# Reviewing a minibinder against a putative pre-16S rRNA nuclease

The site on this putative pre-16S rRNA nuclease, from the Patescibacteria group, poses a mixed chemical problem. A strand runs between two helices, and aliphatic, aromatic, polar and charged groups lie close together. A binder has to cover this surface while making up for the water it displaces. The structures and binding effects described here all come from computation, and none is measured experimentally.

Target sequence: MSYLGLDYGAKQVGVAISEGVQAQGLVVLETKEVIPRLRQITKAHQVHVVVLGLPEGRFKPQVMQFGQEIETQLGLPVVLWDETLSSRQAQTELVKRHTTSKRRRVQEHAVAAAAILADYLSEIKTYDKRKKTFSS

Starting binder, 93 residues: DEEARALRRKFEEERAEVKEALAKSTDPEEKELLRALLKIMSKLYRYFADRGEVSTFEARLEAYGFTLSRDSSARLLILRFMVETNRKFLASQ

A model of the two together, with the target as the first chain:
């Protein structure tokens, strides 16, 4: 089962991919053309779940609309993921310290998408273990 | 048919978690959203079961149950998203 992680921005969207264990930044796409590109990527990687970052855990109409378009256009479930957790913020700061070029802004979107996806995968793995323990 | 029984069991489990959240909720907006989610989950179950798309629906169920189990300050926003997005998905089919 493959997962897609997304960091939505007004001009650019960061994309990460995982087969369930590790998340890796894949590409940064222009927001204006993102849906057709995501259709290609999600088919090529056989993505089953899209994890869309919810910045600061707050309402952003553009993020909500983007998630809705993914579900209706691609037929894939979208999970909004609150990335205001302190450990996530610390990882983001460490990435910024290791990136010193003007390419940093482009790389930041893909790295942020990977961090969003990695956090989701870690938490759902723990959740699944707890459910299996109670089911037995 | 073992796959279909496993899907139904998972659906019933996740539906029960939503019902439990509804019973414990003291927020009228959250209660309304949870009631709407229960109706949507039943429609999604029929939609995907009728089409044999079991793995896609299982992924949705797991994401919903997991999302609702989290202690998140954005809980109402996520619930609104889940209800609105799935209504649009069903309407587009």
């Amino acid at each position: 089962m493959s997962y897609l992680g997304l960091d939505y921005g007004a001009k650019q969207v960061g994309v990460a991919i995982s087969e369930g264990v590790q998340a890796q930044g894949l590409v940064v796409l222009e927001t204006k053309e993102v849906i057709p590109r995501l259709r290609q990527i999600t088919k090529a990687h056989q993505v089953h779940v899209v994890v869309l970052g919810l910045p600061e855990g707050r309402f952003k109409p553009q993020v909500m609309q983007f998630g809705q378009e993914i579900e209706t256009q691609l037929g894939l479930p979208v999970v909004l993921w609150d990335e205001t957790l302190s450990s996530r913020q610390a990882q983001t700061e460490l990435v910024k310290r290791h990136t010193t070029s003007k390419r940093r802004r482009v790389q930041e979107h893909a790295v942020a998408a990977a961090a969003i996806l990695a956090d989701y995968l870690s938490e759902i793995k723990t959740y699944d273990k707890r459910k299996k323990t109670f089911s037995s | 048919d073992e796959e279909a029984r496993a899907l139904r069991r998972k659906f019933e489990e996740e539906r029960a978690e939503v019902k439990e959240a509804l019973a414990k909720s003291t927020d009228p907006e959250e209660k309304e959203l949870l009631r709407a989610l229960l109706k949507i989950m039943s429609k999604l179950y029929r939609y995907f079961a009728d089409r044999g798309e079991v793995s896609t629906f299982e992924a949705r169920l797991e994401a919903y149950g997991f999302t609702l189990s989290r202690d998140s300050s954005a809980r109402l926003l996520i619930l609104r998203f889940m209800v609105e997005t799935n209504r649009k998905f069903l309407a587009s089919q």

In the starting model, binder helix 3 lays Phe66 against target Trp81 and the helix bearing Tyr120 and Tyr127. Binder helix 4 sets Phe81 between the target's strand and its other helix, against Met64, Gly67, Val78 and Leu80. From helix 1, binder Glu14 and Glu17 form salt bridges with target Lys131. Each round modifies the current lead, initially this design, and is judged against it.

## Round 1: Glu13 to Gln

Replacing binder Glu13 with Gln in helix 1 leaves predicted binding essentially unchanged. Either side chain only grazes target Lys131, so the charge here appears to contribute little. The starting design remains the lead.

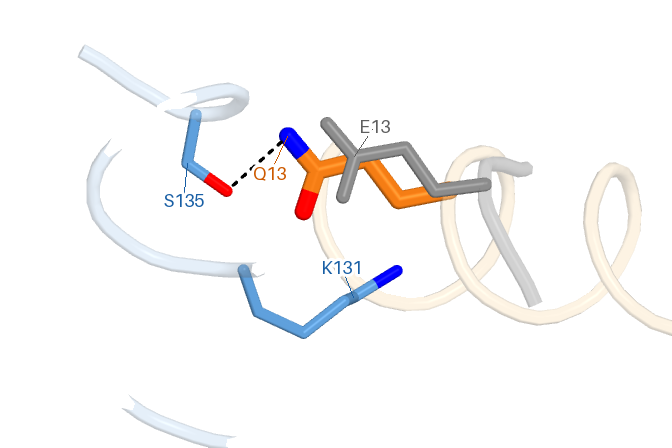
Glu13 to Gln near target Lys131 and Ser135, with the old side chain in gray, the new one in orange and target residues in blue. Each close-up shows one of several predicted models, with close polar atoms joined by dashes; only those that persist from model to model count as bonds in the text.

## Round 2: Ile78 to Gln

With Ile78 to Gln in binder helix 4, predicted affinity rises. The isoleucine makes only marginal contact with target Leu54 and Leu80, whereas the glutamine hydrogen bonds to the backbone of target Val78 and Leu80. An amide can both donate and accept hydrogen bonds, which probably suits the free backbone groups along this strand.

Binder Arg70 also gains a hydrogen bond to the target Leu80 backbone, while binder Ser72 loses its bond to target Asp82. This design becomes the current lead.

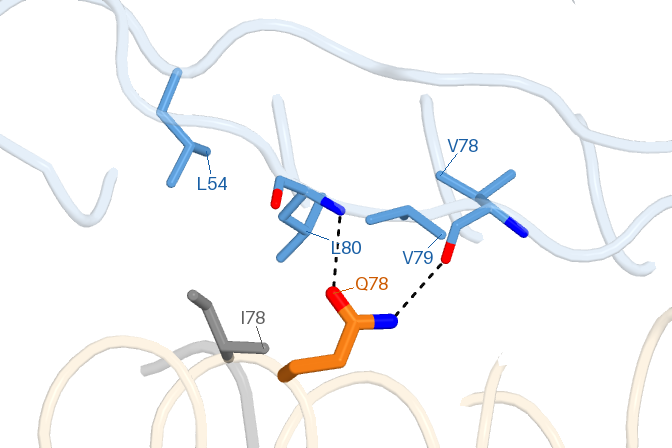
Ile78 to Gln beside target Leu54, Val78, Val79 and Leu80.

## Round 3: Glu62 to Leu and Arg70 to Glu

Combining Glu62 to Leu in binder helix 3 with Arg70 to Glu in the following loop gives a poorer predicted binder. Leu62 finds target Tyr127, but Glu70 keeps neither the arginine's bond to target Leu80 nor its packing against Trp81. The binder shifts, and its Gln78 lets go of target Val78. A looser hold on the strand is a plausible cause, although the two replacements cannot be separated. Neither is kept.

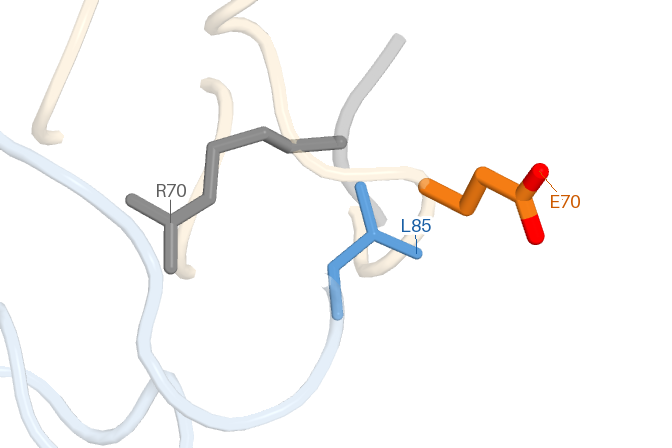
Arg70 to Glu near target Leu85, with the old binder superimposed on the new pose.

## Round 4: Glu13 to Pro and Phe66 to Tyr

Computed binding goes down when the binder takes Glu13 to Pro and Phe66 to Tyr, so the lead stands. Tyr66 retains the phenylalanine's neighbors and adds a hydrogen bond to target Glu123. Position 13 has no lasting contact before or after. Proline may disturb helix 1, or the hydroxyl may be costly to bury, but the contacts do not settle the matter.

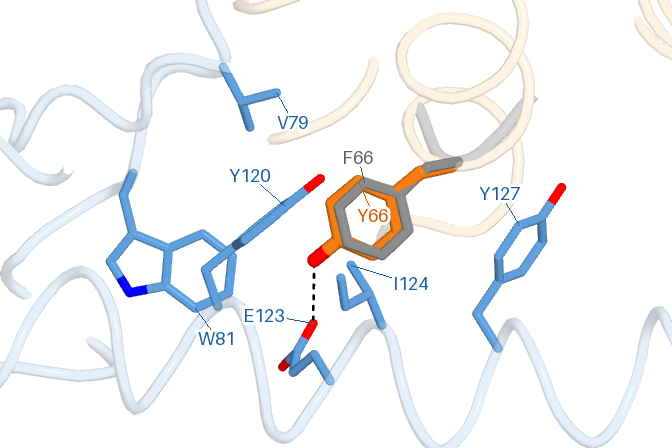
Phe66 to Tyr among target Trp81, Tyr120, Glu123, Ile124 and Tyr127.

## Round 5: Ala74 to Lys

Ala74 to Lys, early in binder helix 4, performs about as well as the lead in silico and is not adopted. Neither residue engages the target consistently. The bond from binder Arg70 to target Leu80 disappears at no evident cost, suggesting that it is dispensable.

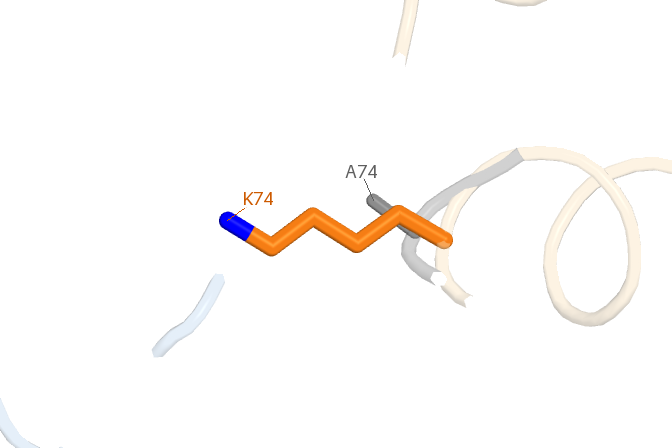
Ala74 to Lys, with no target residue near enough to draw.

## Round 6: Glu17 to Pro

Predicted binding is reduced by Glu17 to Pro in binder helix 1, and the replacement is dropped. Glu17 has no persistent target partner in the current lead, and proline gains none. Farther away, binder Leu77 and Phe81 lose some packing. Proline lacks the backbone NH that a helix uses, so the effect may be transmitted through the binder's fold.

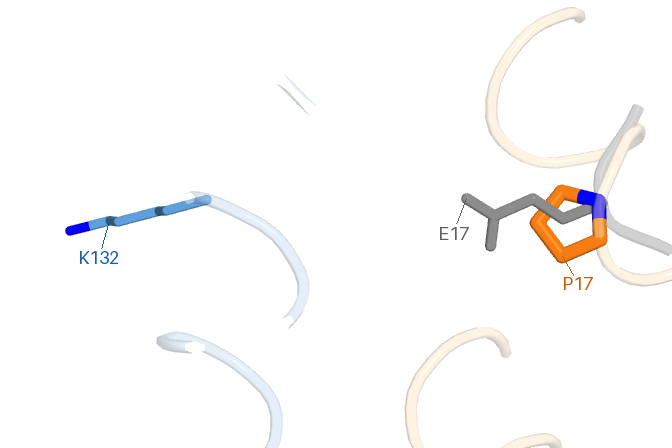
Glu17 to Pro near target Lys132.

## Round 7: Phe66 to Gln

The binder carrying Phe66 to Gln in helix 3 underperforms in silico. Glutamine still reaches target Ile124 and Tyr127 but gives up Trp81, Tyr120 and Glu123. A flexible polar chain is probably a poor substitute for a broad ring in this largely aromatic patch. The lead keeps Phe66.

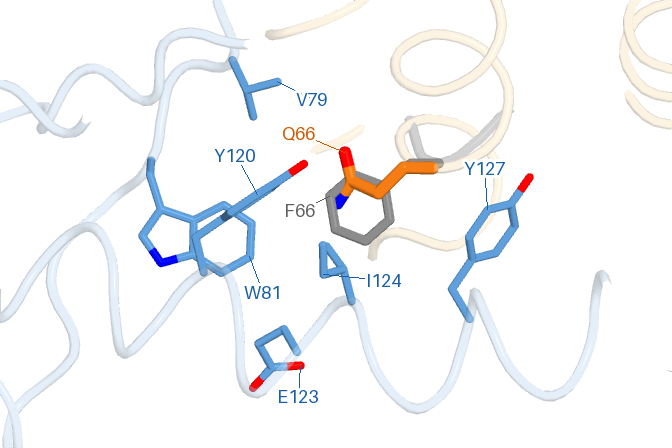
Phe66 to Gln among target Trp81, Tyr120, Glu123, Ile124 and Tyr127.

## Round 8: Gln78 to Asp

Predicted affinity falls sharply with binder Gln78 to Asp. The hydrogen bonds to the backbone of target Val78 and Leu80 vanish, leaving a faint contact with Leu80. Aspartate is shorter and, when charged, cannot donate a hydrogen bond, so it likely leaves an unsatisfied charge near the strand's carbonyls. Gln78 stays.

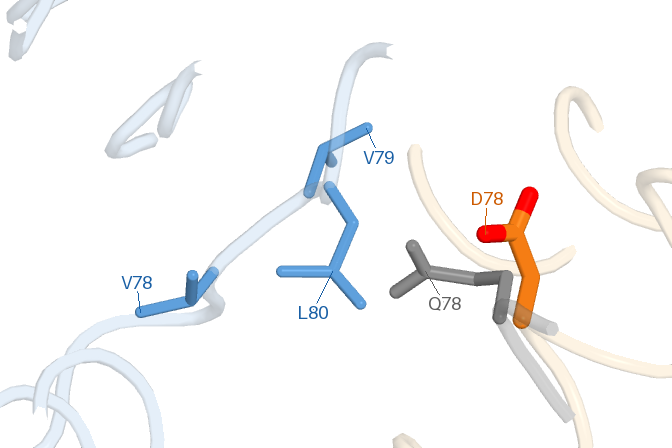
Gln78 to Asp beside target Val78, Val79 and Leu80.

## Round 9: Thr56 to Met and Thr85 to Tyr

Thr56 to Met in binder helix 3, together with Thr85 to Tyr in helix 4, makes a much poorer predicted binder. Met56 rests against target Leu76, where threonine only skimmed Gly75. Tyr85 keeps contact with target Glu71 but loses Gln68, and the binder moves on the target. The added bulk may not fit the original arrangement, though either replacement could be responsible. Both are discarded.

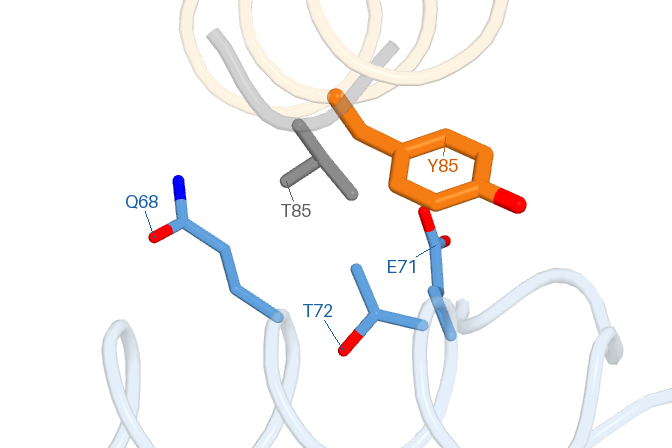
Thr85 to Tyr near target Gln68, Glu71 and Thr72.

## Round 10: Glu17 to Lys and Leu77 to Phe

When Glu17 to Lys in binder helix 1 accompanies Leu77 to Phe in helix 4, computed binding goes down steeply. Lys17 gains a hydrogen bond to target Tyr127. Phe77 meets target Leu54, Lys60, Met64 and Leu80, where leucine met Phe59 and Leu80.

These added contacts do not explain the loss. Repulsion may contribute, since binder Lys10 now lies near target Lys131, as may an awkward fit for the ring. The lead is retained.

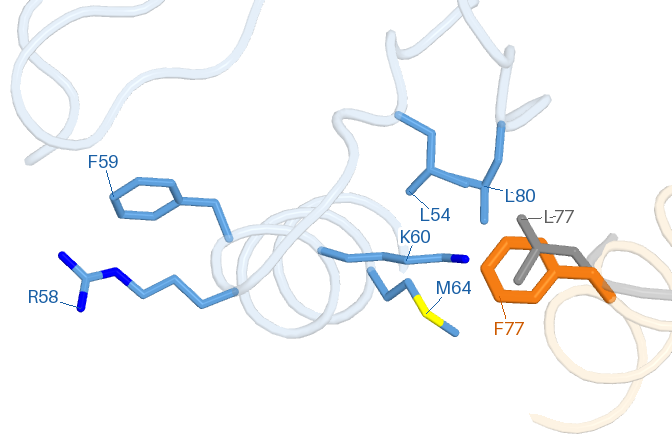
Leu77 to Phe among target Leu54, Arg58, Phe59, Lys60, Met64 and Leu80.

## Round 11: Phe66 to Pro

Binder Phe66 to Pro reduces predicted binding and is set aside. Proline remains against most of the same target patch but no longer reaches Tyr120, and binder Ser69 comes off target Tyr127. Losing the aromatic face and straining helix 3 are both plausible costs.

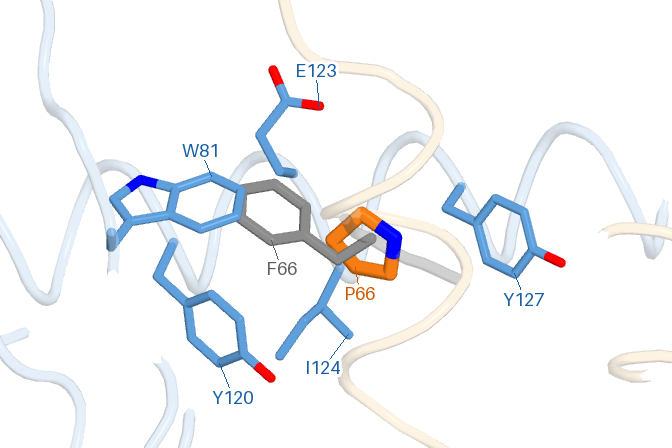
Phe66 to Pro near target Trp81, Tyr120 and Tyr127, with the old binder superimposed on the new pose.

## Round 12: Glu14 to Asp and Gln78 to Val

With binder Glu14 to Asp and Gln78 to Val, the design underperforms in silico by a wide margin and is not kept. Position 14 has no stable target contact in either model. Valine's side chain cannot make the glutamine's hydrogen bonds and only brushes target Leu80. That is the likelier cause, given that isoleucine and aspartate also trail glutamine here.

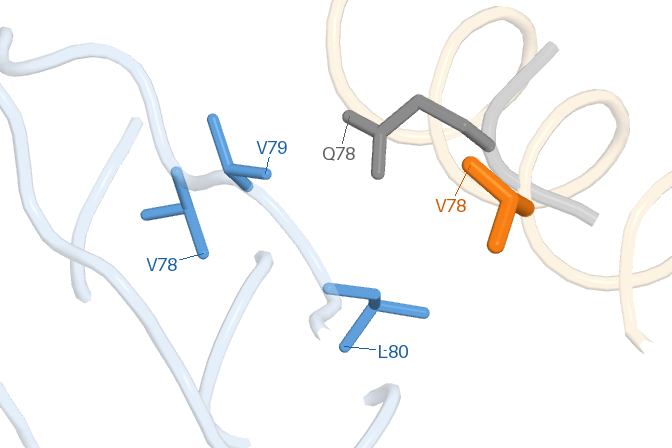
Gln78 to Val beside target Val78, Val79 and Leu80.

## Round 13: Ala59 to Leu and Glu62 to Met

Ala59 to Leu and Glu62 to Met, both in binder helix 3, bring a large fall in predicted affinity. The alanine lightly touches target His48 and Pro77, while leucine presses against Met1 and Val49. Met62 adds packing with target Ile124, Tyr127 and Asp128.

However, the pose changes and binder Gln78 loses its bond to target Val78. The larger side chains may lever the binder out of register with the strand. Neither goes forward.

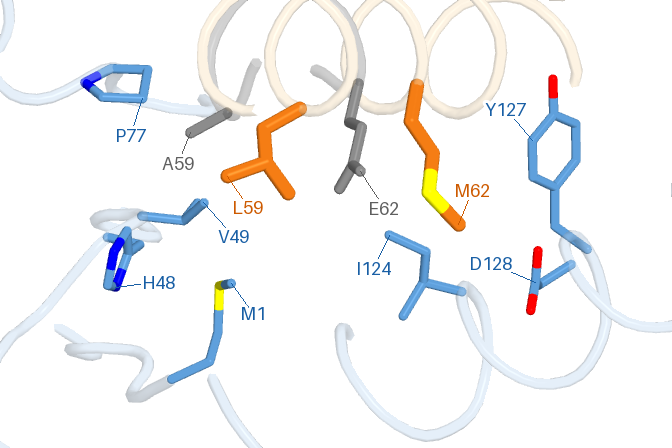
Ala59 to Leu and Glu62 to Met with target Met1, His48, Val49, Pro77, Ile124, Tyr127 and Asp128.

## Round 14: Glu13 to Ser and Ala59 to Ile

Predicted binding is greatly reduced by binder Glu13 to Ser with Ala59 to Ile, and the lead stands. Position 13 remains unengaged. Ile59 lies against target Met1 and His48, and binder Gln78 again loses its bond to target Val78. Both larger residues at position 59 coincide with this loss, which suggests limited room, although neither is tested alone.

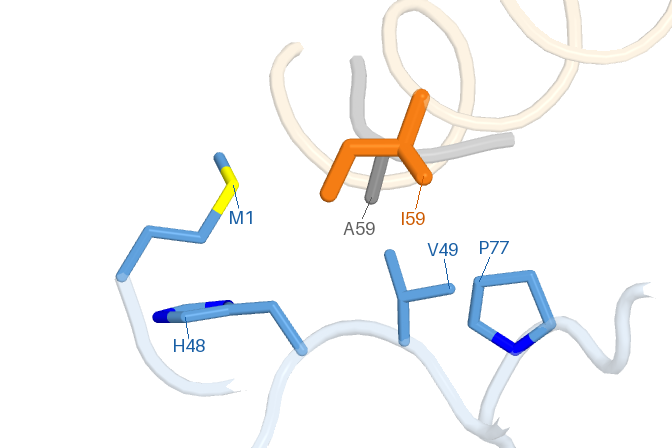
Ala59 to Ile near target Met1, His48, Val49 and Pro77.

## Round 15: Asp50 to Arg and Phe66 to Ala

Asp50 to Arg in binder helix 2, paired with Phe66 to Ala, yields a poorer predicted binder. Position 50 makes no regular target contact either way. Ala66 keeps target Trp81 and Tyr120 but loses Glu123, Ile124 and Tyr127, probably leaving the patch underfilled. New contacts from helix 1 do not make up the difference, and the pair is dropped.

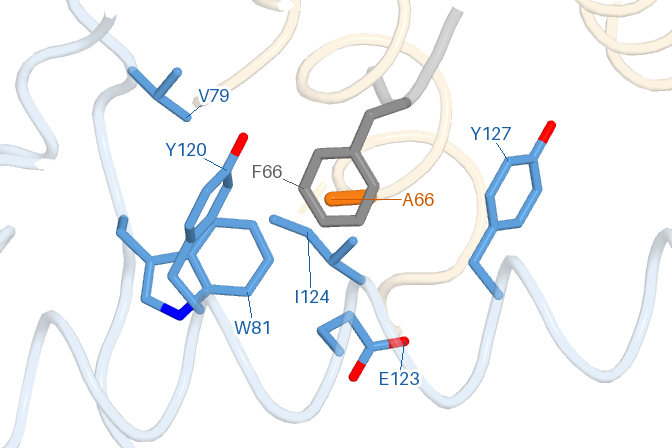
Phe66 to Ala among target Trp81, Tyr120, Glu123, Ile124 and Tyr127.

## Round 16: Glu13 to Asp and Phe66 to Tyr

Computed binding goes down with binder Glu13 to Asp and Phe66 to Tyr, so neither is retained. Asp13, like the glutamate, has no firm partner. Tyr66 covers the same target residues as phenylalanine, this time without a hydrogen bond to Glu123. Tyrosine now falls short alongside a mild replacement as well as a proline, which points toward a cost for its hydroxyl without proving it.

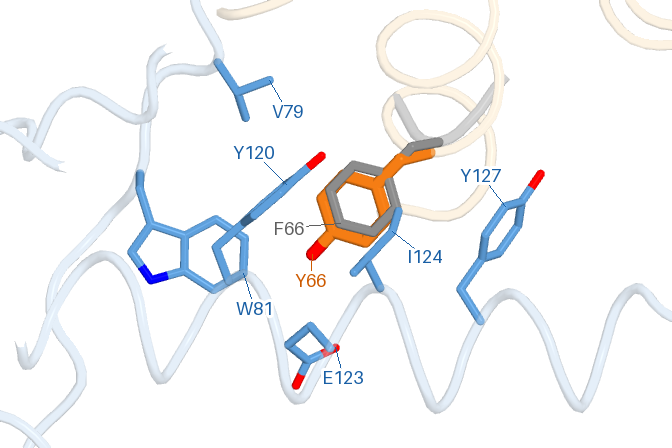
Phe66 to Tyr with target Val79, Trp81, Tyr120, Glu123, Ile124 and Tyr127.

## Round 17: Glu17 to Asp and Ala63 to Val

Predicted binding is improved by Glu17 to Asp in binder helix 1 with Ala63 to Val in helix 3. Position 17 holds no consistent contact in either form. Where alanine scarcely reaches target Pro77 and Val79, valine sits against both and against Val49. Binder Arg60 also gains a bond to the backbone of target Gly75.

Filling a small hydrophobic gap is the likely explanation, though a contribution from Asp17 cannot be excluded. Both replacements enter the current lead.

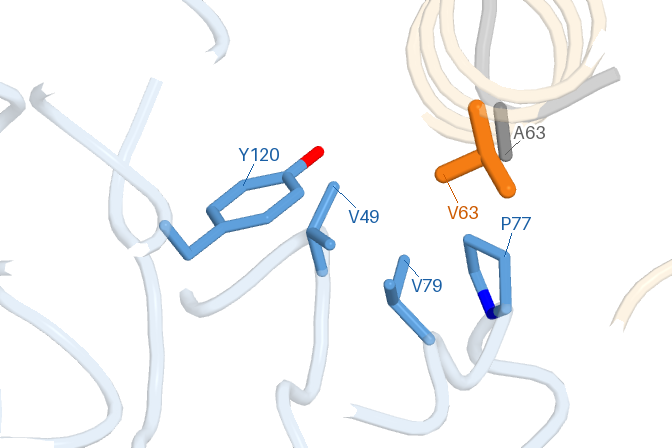
Ala63 to Val near target Val49, Pro77, Val79 and Tyr120.

## Round 18: Ala74 to Lys and Ser92 to Gln

Predicted affinity holds roughly level after Ala74 to Lys and Ser92 to Gln, at opposite ends of binder helix 4. Neither original residue engages the target reliably. Lys74 now forms a salt bridge with target Glu83, and Gln92 just reaches Thr72. Such peripheral polar contacts may only repay the hydration they cost. The lead is unchanged.

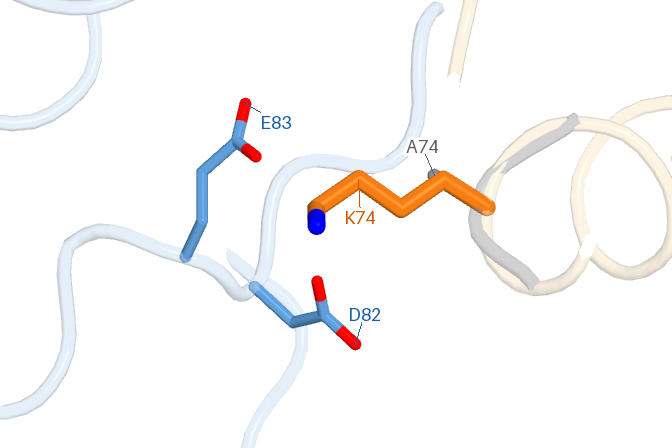
Ala74 to Lys near target Asp82 and Glu83.

## Round 19: Asp17 to Phe and Ser55 to Tyr

Asp17 to Phe in binder helix 1 and Ser55 to Tyr in helix 3 leave computed binding about where it was. Phe17 picks up target Phe134, while Tyr55 trades the serine's packing against target His48 for a glancing contact with Met1. The effects may cancel, or both may be small. Neither replacement is adopted.

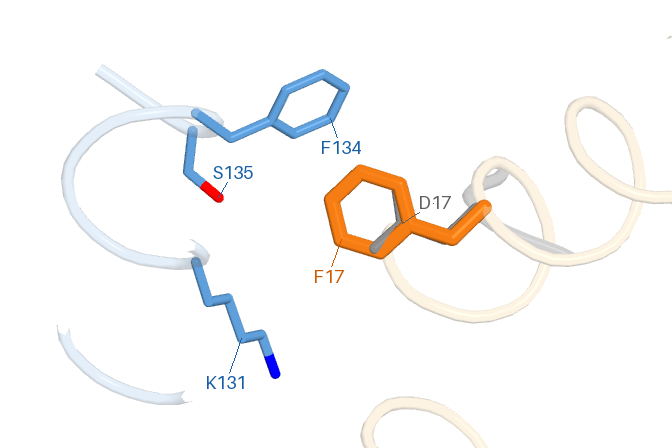
Asp17 to Phe near target Lys131, Phe134 and Ser135.

## The resulting design: Glu17 to Asp, Ala63 to Val and Ile78 to Gln

The best design overall is the lead from round 17. It is a far better predicted binder than the starting design, and its interface is modelled with confidence.

Final sequence: DEEARALRRKFEEERADVKEALAKSTDPEEKELLRALLKIMSKLYRYFADRGEVSTFEARLEVYGFTLSRDSSARLLQLRFMVETNRKFLASQ

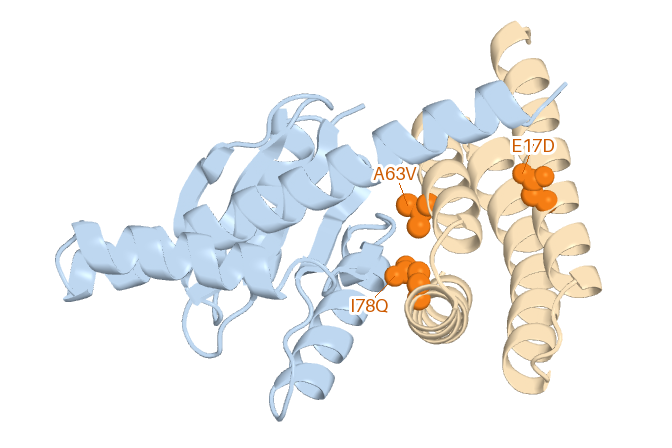
The whole final complex, with the target in pale blue, the binder in pale orange and side chains that differ from the start as orange spheres.

## What this target wants from a binder

The predictions favor a polar anchor on the target's strand, with closely fitted hydrophobic packing beside it. Binder position 78 does best with glutamine, whose amide reaches the backbone of target Val78 and Leu80. Position 66 does best with phenylalanine, spanning the patch from target Trp81 to Tyr127. Single replacements support both preferences. Valine at binder position 63 and a small residue at 59 also appear favored, on the weaker evidence of paired replacements.

In the final model, binder Phe81 packs between the target's strand and helix, binder Arg60 pairs with target Glu71, and binder Glu84 and Lys88 hydrogen bond to target Gln68. These positions are never varied, so their ideal side chains remain unknown.

The predictions argue against proline in the binder's helices, acidic or aliphatic residues at 78, and smaller or more polar residues at 66. They also advise caution with extra bulk at 56, 59, 62, 77 and 85, and with charge reversal at 17 or 70, all seen only in pairs. New contacts at the rim bring little computed benefit, and added packing is most promising where it leaves the Gln78 hydrogen bonds and the Phe66 ring in place.